# Side-chain replacements in a nanobody against UPF0235 protein CL902_11025

The target was CL902_11025, a UPF0235 family protein from Chloroflexota. The site addressed by the nanobody (VHH) comprised β-strands, their adjoining loops and one face of a helix.

Target sequence: METQNGKPAESNSTLKIRVQPRASRNQVDGFEEDTLRLRVTAPPTEGKANAGVIALLARTLGISKSRIEIIRGHNSRDKIVSIRALTAPEVLSRIEATGID

Starting nanobody sequence: QVQLVESGGGLVQAGGSLRLSCAASGRGYSIGIMGWYRQAPGKQRELVAAISSGGSTNYGDFVKGRFTISRGNAKNTVYLQMNSLSVEDTAVYYCAAVLALFYSPGFPREEEYAYWGQGTQVTVSS

Co-folded model of the target and the binder:
Amino acid sequence: METQNGKPAESNSTLKIRVQPRASRNQVDGFEEDTLRLRVTAPPTEGKANAGVIALLARTLGISKSRIEIIRGHNSRDKIVSIRALTAPEVLSRIEATGID
Amino acid sequence: QVQLVESGGGLVQAGGSLRLSCAASGRGYSIGIMGWYRQAPGKQRELVAAISSGGSTNYGDFVKGRFTISRGNAKNTVYLQMNSLSVEDTAVYYCAAVLALFYSPGFPREEEYAYWGQGTQVTVSS
């Protein structure tokens, strides 16, 4: 399916992440191998880590939480996240702009 | 940070062959898809060839059969073997890459490539 009502499809990106729960702070750690590493304060249970991930990424990218969805790995430290209406270069640029530790 | 360096460009007679190389370097990044684009004067940049980390390939319609993209053993180098060259192949050839960090079920559109080399000139004389 290419378009709806003749409009081009939005440019989206999907991002591989690895999450460390129960950290001392919410932080984007940087890139390692093929994965963006994140720390969240939330525990790894009951979806709390997932909500922390979405909140952290929304703040980091400067977009609303509604544009961020975990599409794979809901119960795993290794997750795939969909980011609506940002291309891969745009996502990377915004992450690098934070001057990550 | 990833840096891409092209080599192998130059002057070649029509009907001849040329092999381009692109080496990716950088810390903390695995390279997913790598490809070649070209831009002739006054034209838009266009896909020549792309190769995934698993070895799948995608070619621009105009180069199928004449050019072959391949990937080095360490997967951080790609080559473009260019045979049966014609004057219409004269262009600056750019290496491009997408990090393995970004999941993609297919080959990326041009705008999705995050890293680009400075380009290498290929000039085909008649």

All structures and binding outcomes described here came from computation, and none was measured. Residues are numbered sequentially along each chain, not by an antibody convention.

In the starting model, CDR3 residues L101 and Y103 paired through their backbones with target strand residues K16 and T14, while F102 lay between that strand and the helix. CDR1 met the target around F31 and E33. Each mutant was made from the best design so far and compared with it.

## The strand pairing and the CDR1 edge

Y103R, in CDR3, left predicted binding essentially unchanged and was not kept. The tyrosine had rested against target K16 and I80. Arginine preserved the backbone pairing with target T14 and lay along T14, L15 and K16, placing its positive charge near that of K16. Elsewhere, binder S30 gained contact with target E33, and binder A100 lost its hydrogen bond to target K16. These gains and losses may have offset one another.

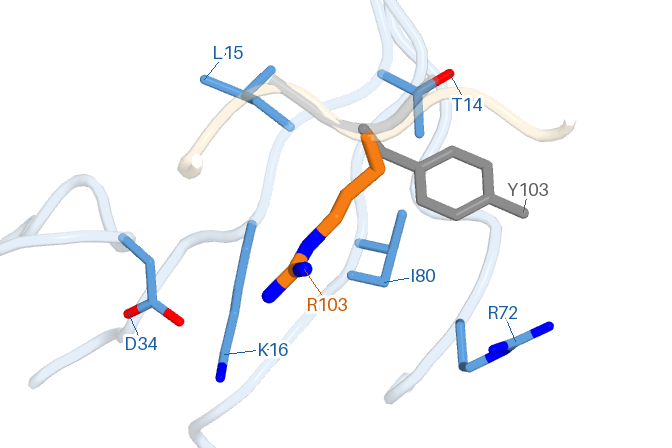
Y103R, with the old side chain in gray, the new one in orange and target residues, including T14, L15, K16 and I80, in blue. Each close-up shows one of several predicted models, with close polar atoms joined by dashes; a bond that most other predictions lack is treated as absent in the text.

With G28P in CDR1, computed binding stayed about level, and glycine was retained. Glycine had formed a backbone hydrogen bond with target E33, whereas proline, which has no amide hydrogen and restricts the backbone, only grazed that residue. The bond therefore appeared dispensable.

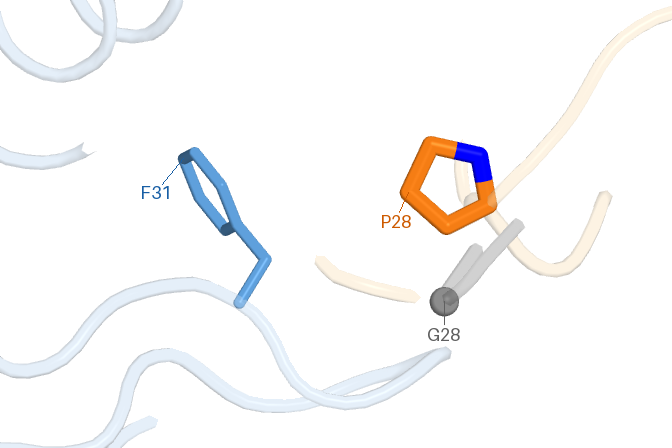
G28P beside target F31.

G28R likewise came out neither ahead nor behind in the prediction and was set aside. In place of the bond to target E33, arginine reached the target's C-terminus, hydrogen bonding to the backbone of I100 and D101 and lying against D101. Chain ends are often mobile, which may explain why this exchange brought no advantage.

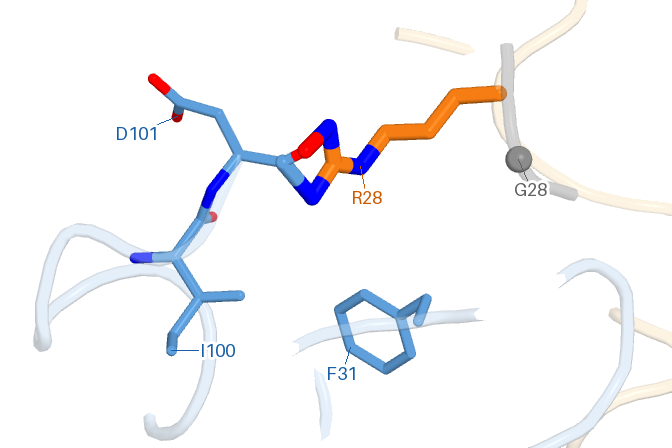
G28R with target F31, I100 and D101.

## CDR3 between the strand and the helix

The CDR3 replacement F102V greatly reduced predicted binding and was rejected. Phenylalanine had sat among target L15 on the strand and A88, V91 and L92 on the helix. The valine mutant could not be placed reliably on the target, so its contacts were unknown. Valine was probably too short to span this hydrophobic patch.

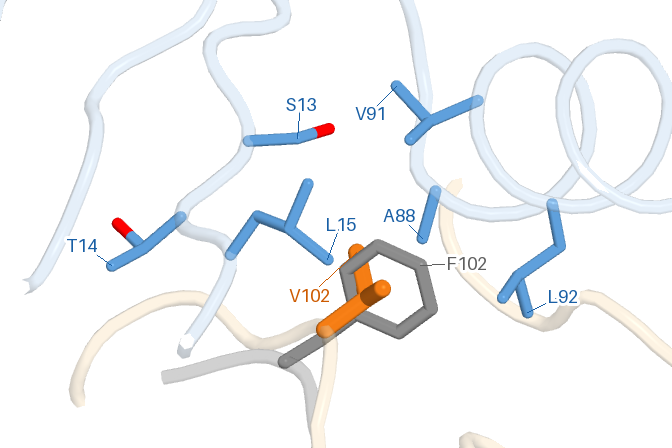
F102V with target L15, A88, V91 and L92.

F102I also came out far behind in the prediction, and phenylalanine stayed. Again, no dependable arrangement replaced the contacts with the target strand and helix. Isoleucine is larger than valine and strongly hydrophobic, so the result suggested a need for the reach or flat shape of the ring.

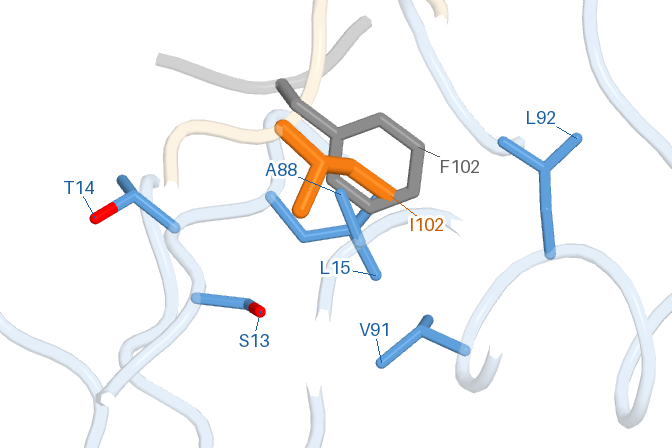
F102I with target S13, T14, L15, A88, V91 and L92.

Farther along CDR3, E111V made no appreciable difference to computed binding and was not adopted. Glutamate and valine both only brushed target S11, T87 and P89, consistent with a peripheral position where the charge contributed little.

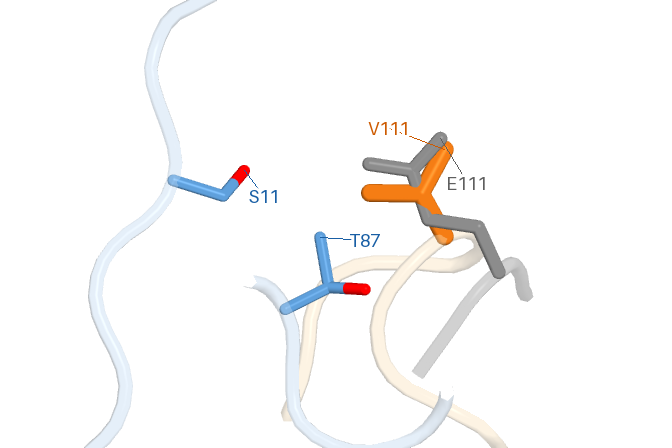
E111V near target S11 and T87.

Computed binding went down sharply with L101W, which was discarded. This CDR3 leucine had fitted against target L15, F31, D34, T35 and L36 while its backbone bonded to K16. The tryptophan mutant yielded no trustworthy model of the complex. A plausible reading was that the bulky indole could not fit while the backbones remained paired.

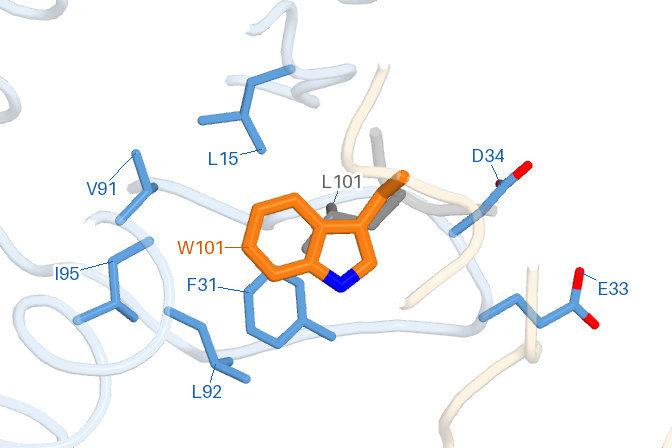
L101W with target L15, F31, E33, D34 and nearby helix residues.

## Along the paired CDR3 segment

Y103I greatly improved predicted binding, and the mutant became the best design so far. Like tyrosine, isoleucine paired with the backbone of target T14 and contacted K16 and I80. It also leaned against T14, although a further hydrogen bond to that residue disappeared. Binder S30 gained contact with target E33, binder A100 lost its interactions with target K16 and D34, and binder L101 lost contact with target L36.

Isoleucine is β-branched and favors an extended backbone, so it may have stabilized the pairing while covering nonpolar surface. Arginine had made similar new contacts with target T14 without benefit, but it lacked this branching, missed I80 and brought a like charge near K16.

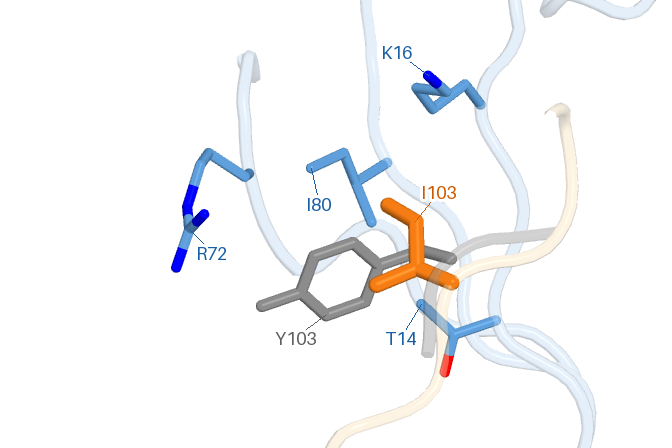
Y103I with target T14, K16, R72 and I80.

On the I103 background, F102S sent computed binding far down and was not retained. The ring had contacted target S13, L15, A88, V91 and L92, whereas the serine mutant had no well-defined position on the target. A small polar side chain would be expected to leave this largely nonpolar surface uncovered.

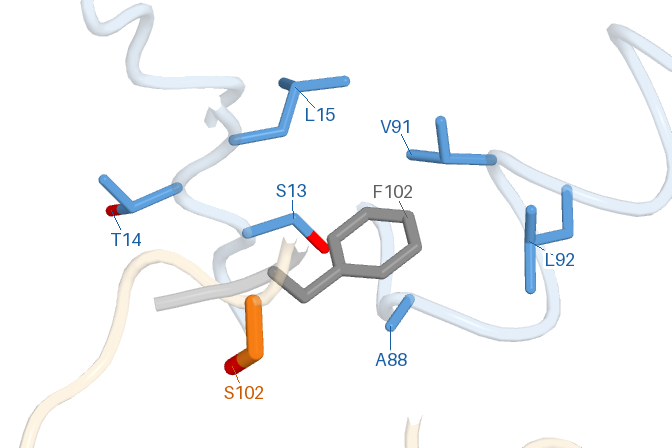
F102S laid onto the earlier design's pose, with target S13, L15, A88, V91 and L92.

L101A came out ahead in the prediction and was carried forward with Y103I. Alanine kept the backbone bond to target K16 and the contacts with F31, D34 and T35, but no longer reached L15. Neighboring contacts shifted as well: binder L99 and F102 each exchanged target L92 for F31, and binder A100 regained target D34. Together with the tryptophan result, this suggested that space was limited at position 101 and that a smaller side chain let the loop settle toward target F31.

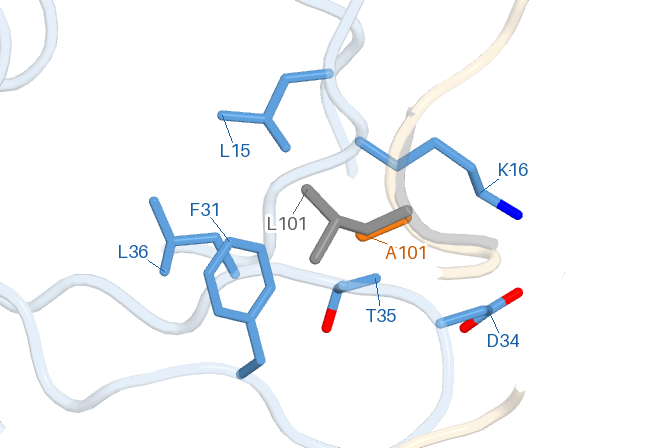
L101A with target L15, K16, F31, D34, T35 and L36.

Computed binding went up with S104F, which joined Y103I and L101A in the best design so far. Serine had made no persistent contact with the target, whereas phenylalanine rested on A88 of the target helix. The ring probably extended the hydrophobic contact already made there by binder F102.

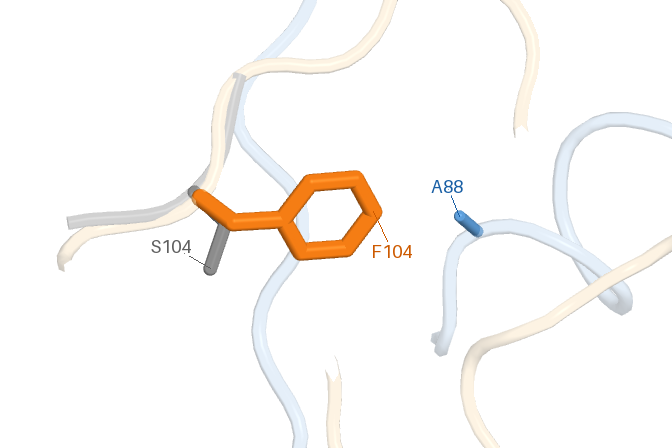
S104F beside target A88.

The CDR3 replacement L99I left predicted binding about the same, so leucine remained. Both isomers lay against target F31, and this contact seemed indifferent to where the side chain branched.

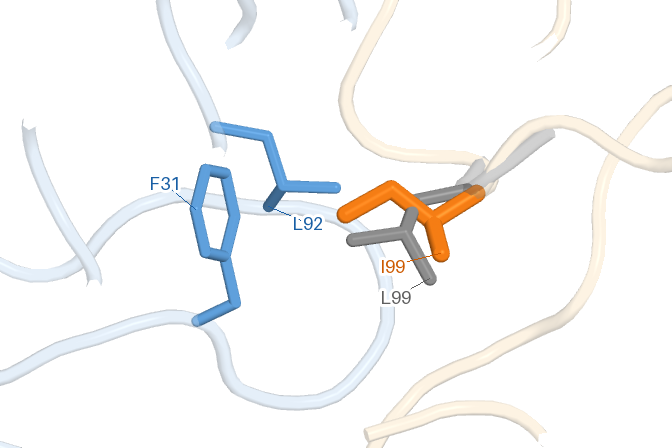
L99I with target F31 and L92.

Predicted binding was severely reduced by F102N, and the mutant was dropped. In this background phenylalanine had bridged target L15, F31, A88 and V91, but with asparagine the bound arrangement was too uncertain to interpret. The amide is planar, yet small and polar. Like valine, isoleucine and serine, it presumably could not supply the broad nonpolar surface of the ring.

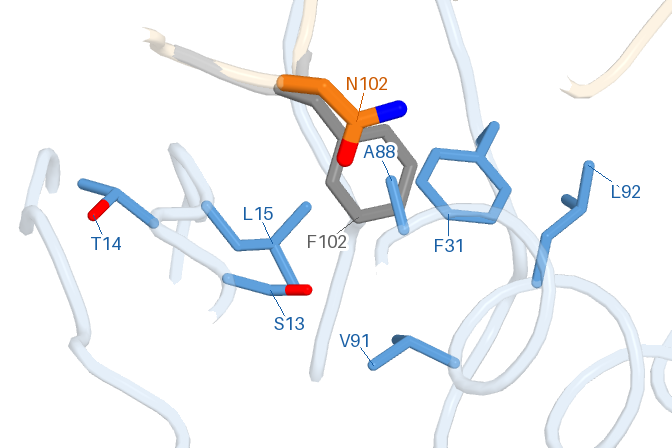
F102N laid onto the earlier design's pose, with target L15, F31, A88 and V91.

## The CDR3 base and the helix face

Y115S, at the base of CDR3, came out about even in the prediction and was not kept. Tyrosine had lain against target L92, and serine made no lasting contact. The tyrosine's interaction with the helix thus seemed to add little.

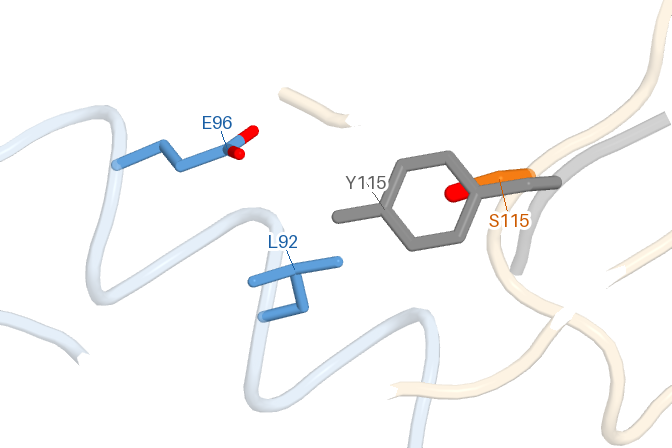
Y115S with target L92 and E96.

When E111V was tested on the design carrying A101, I103 and F104, computed binding again held steady, and glutamate stayed. Either side chain only skimmed target P89, so the position remained at the margin of the interface.

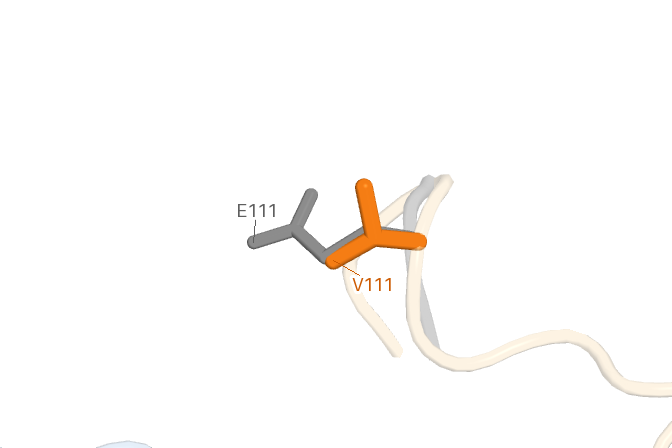
E111V, with no target residue close enough to be drawn.

Y115N produced no clear change in predicted binding and was not adopted. Asparagine made only glancing contact with target L92, where tyrosine had rested. As with serine, a smaller polar residue was tolerated, in contrast to the same replacements at binder position 102.

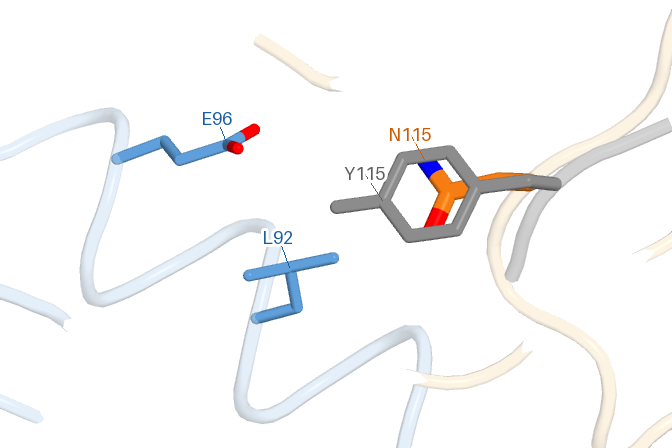
Y115N near target L92 and E96.

## The interface as a whole

The best design overall carried L101A, Y103I and S104F. It came out far ahead of the starting nanobody in the prediction, and its interface was modelled with confidence.

Final nanobody sequence: QVQLVESGGGLVQAGGSLRLSCAASGRGYSIGIMGWYRQAPGKQRELVAAISSGGSTNYGDFVKGRFTISRGNAKNTVYLQMNSLSVEDTAVYYCAAVLAAFIFPGFPREEEYAYWGQGTQVTVSS

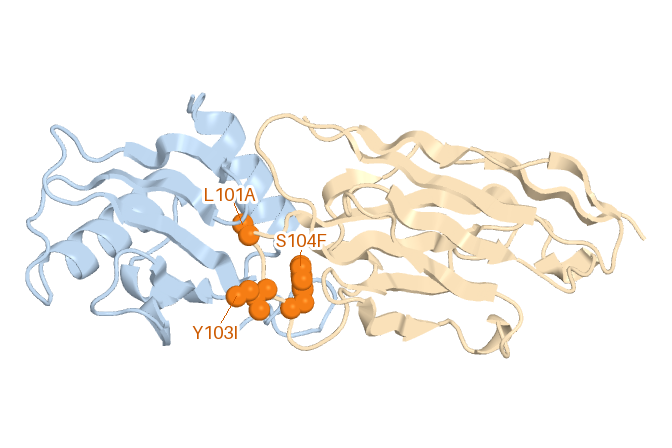
The final complex, with the target in pale blue, the binder in pale orange and side chains that differ from the start as orange spheres.

The predictions favored a binder whose CDR3 positions 101 to 104 carried the interface, with the backbone paired to target K16 and T14. They favored a small side chain, alanine, at 101 and phenylalanine at 102, set among target L15, F31, A88 and V91. At 103 they preferred the nonpolar, β-branched isoleucine against target T14, K16 and I80, and at 104 a phenylalanine against target A88.

Binder positions 28, 99, 111 and 115 tolerated the replacements tried, without a gain in predicted binding, and a positive charge at 103 brought no computed benefit. The choices to avoid, according to the predictions, were a residue as bulky as tryptophan at 101 and a smaller aliphatic or polar side chain in place of the ring at 102.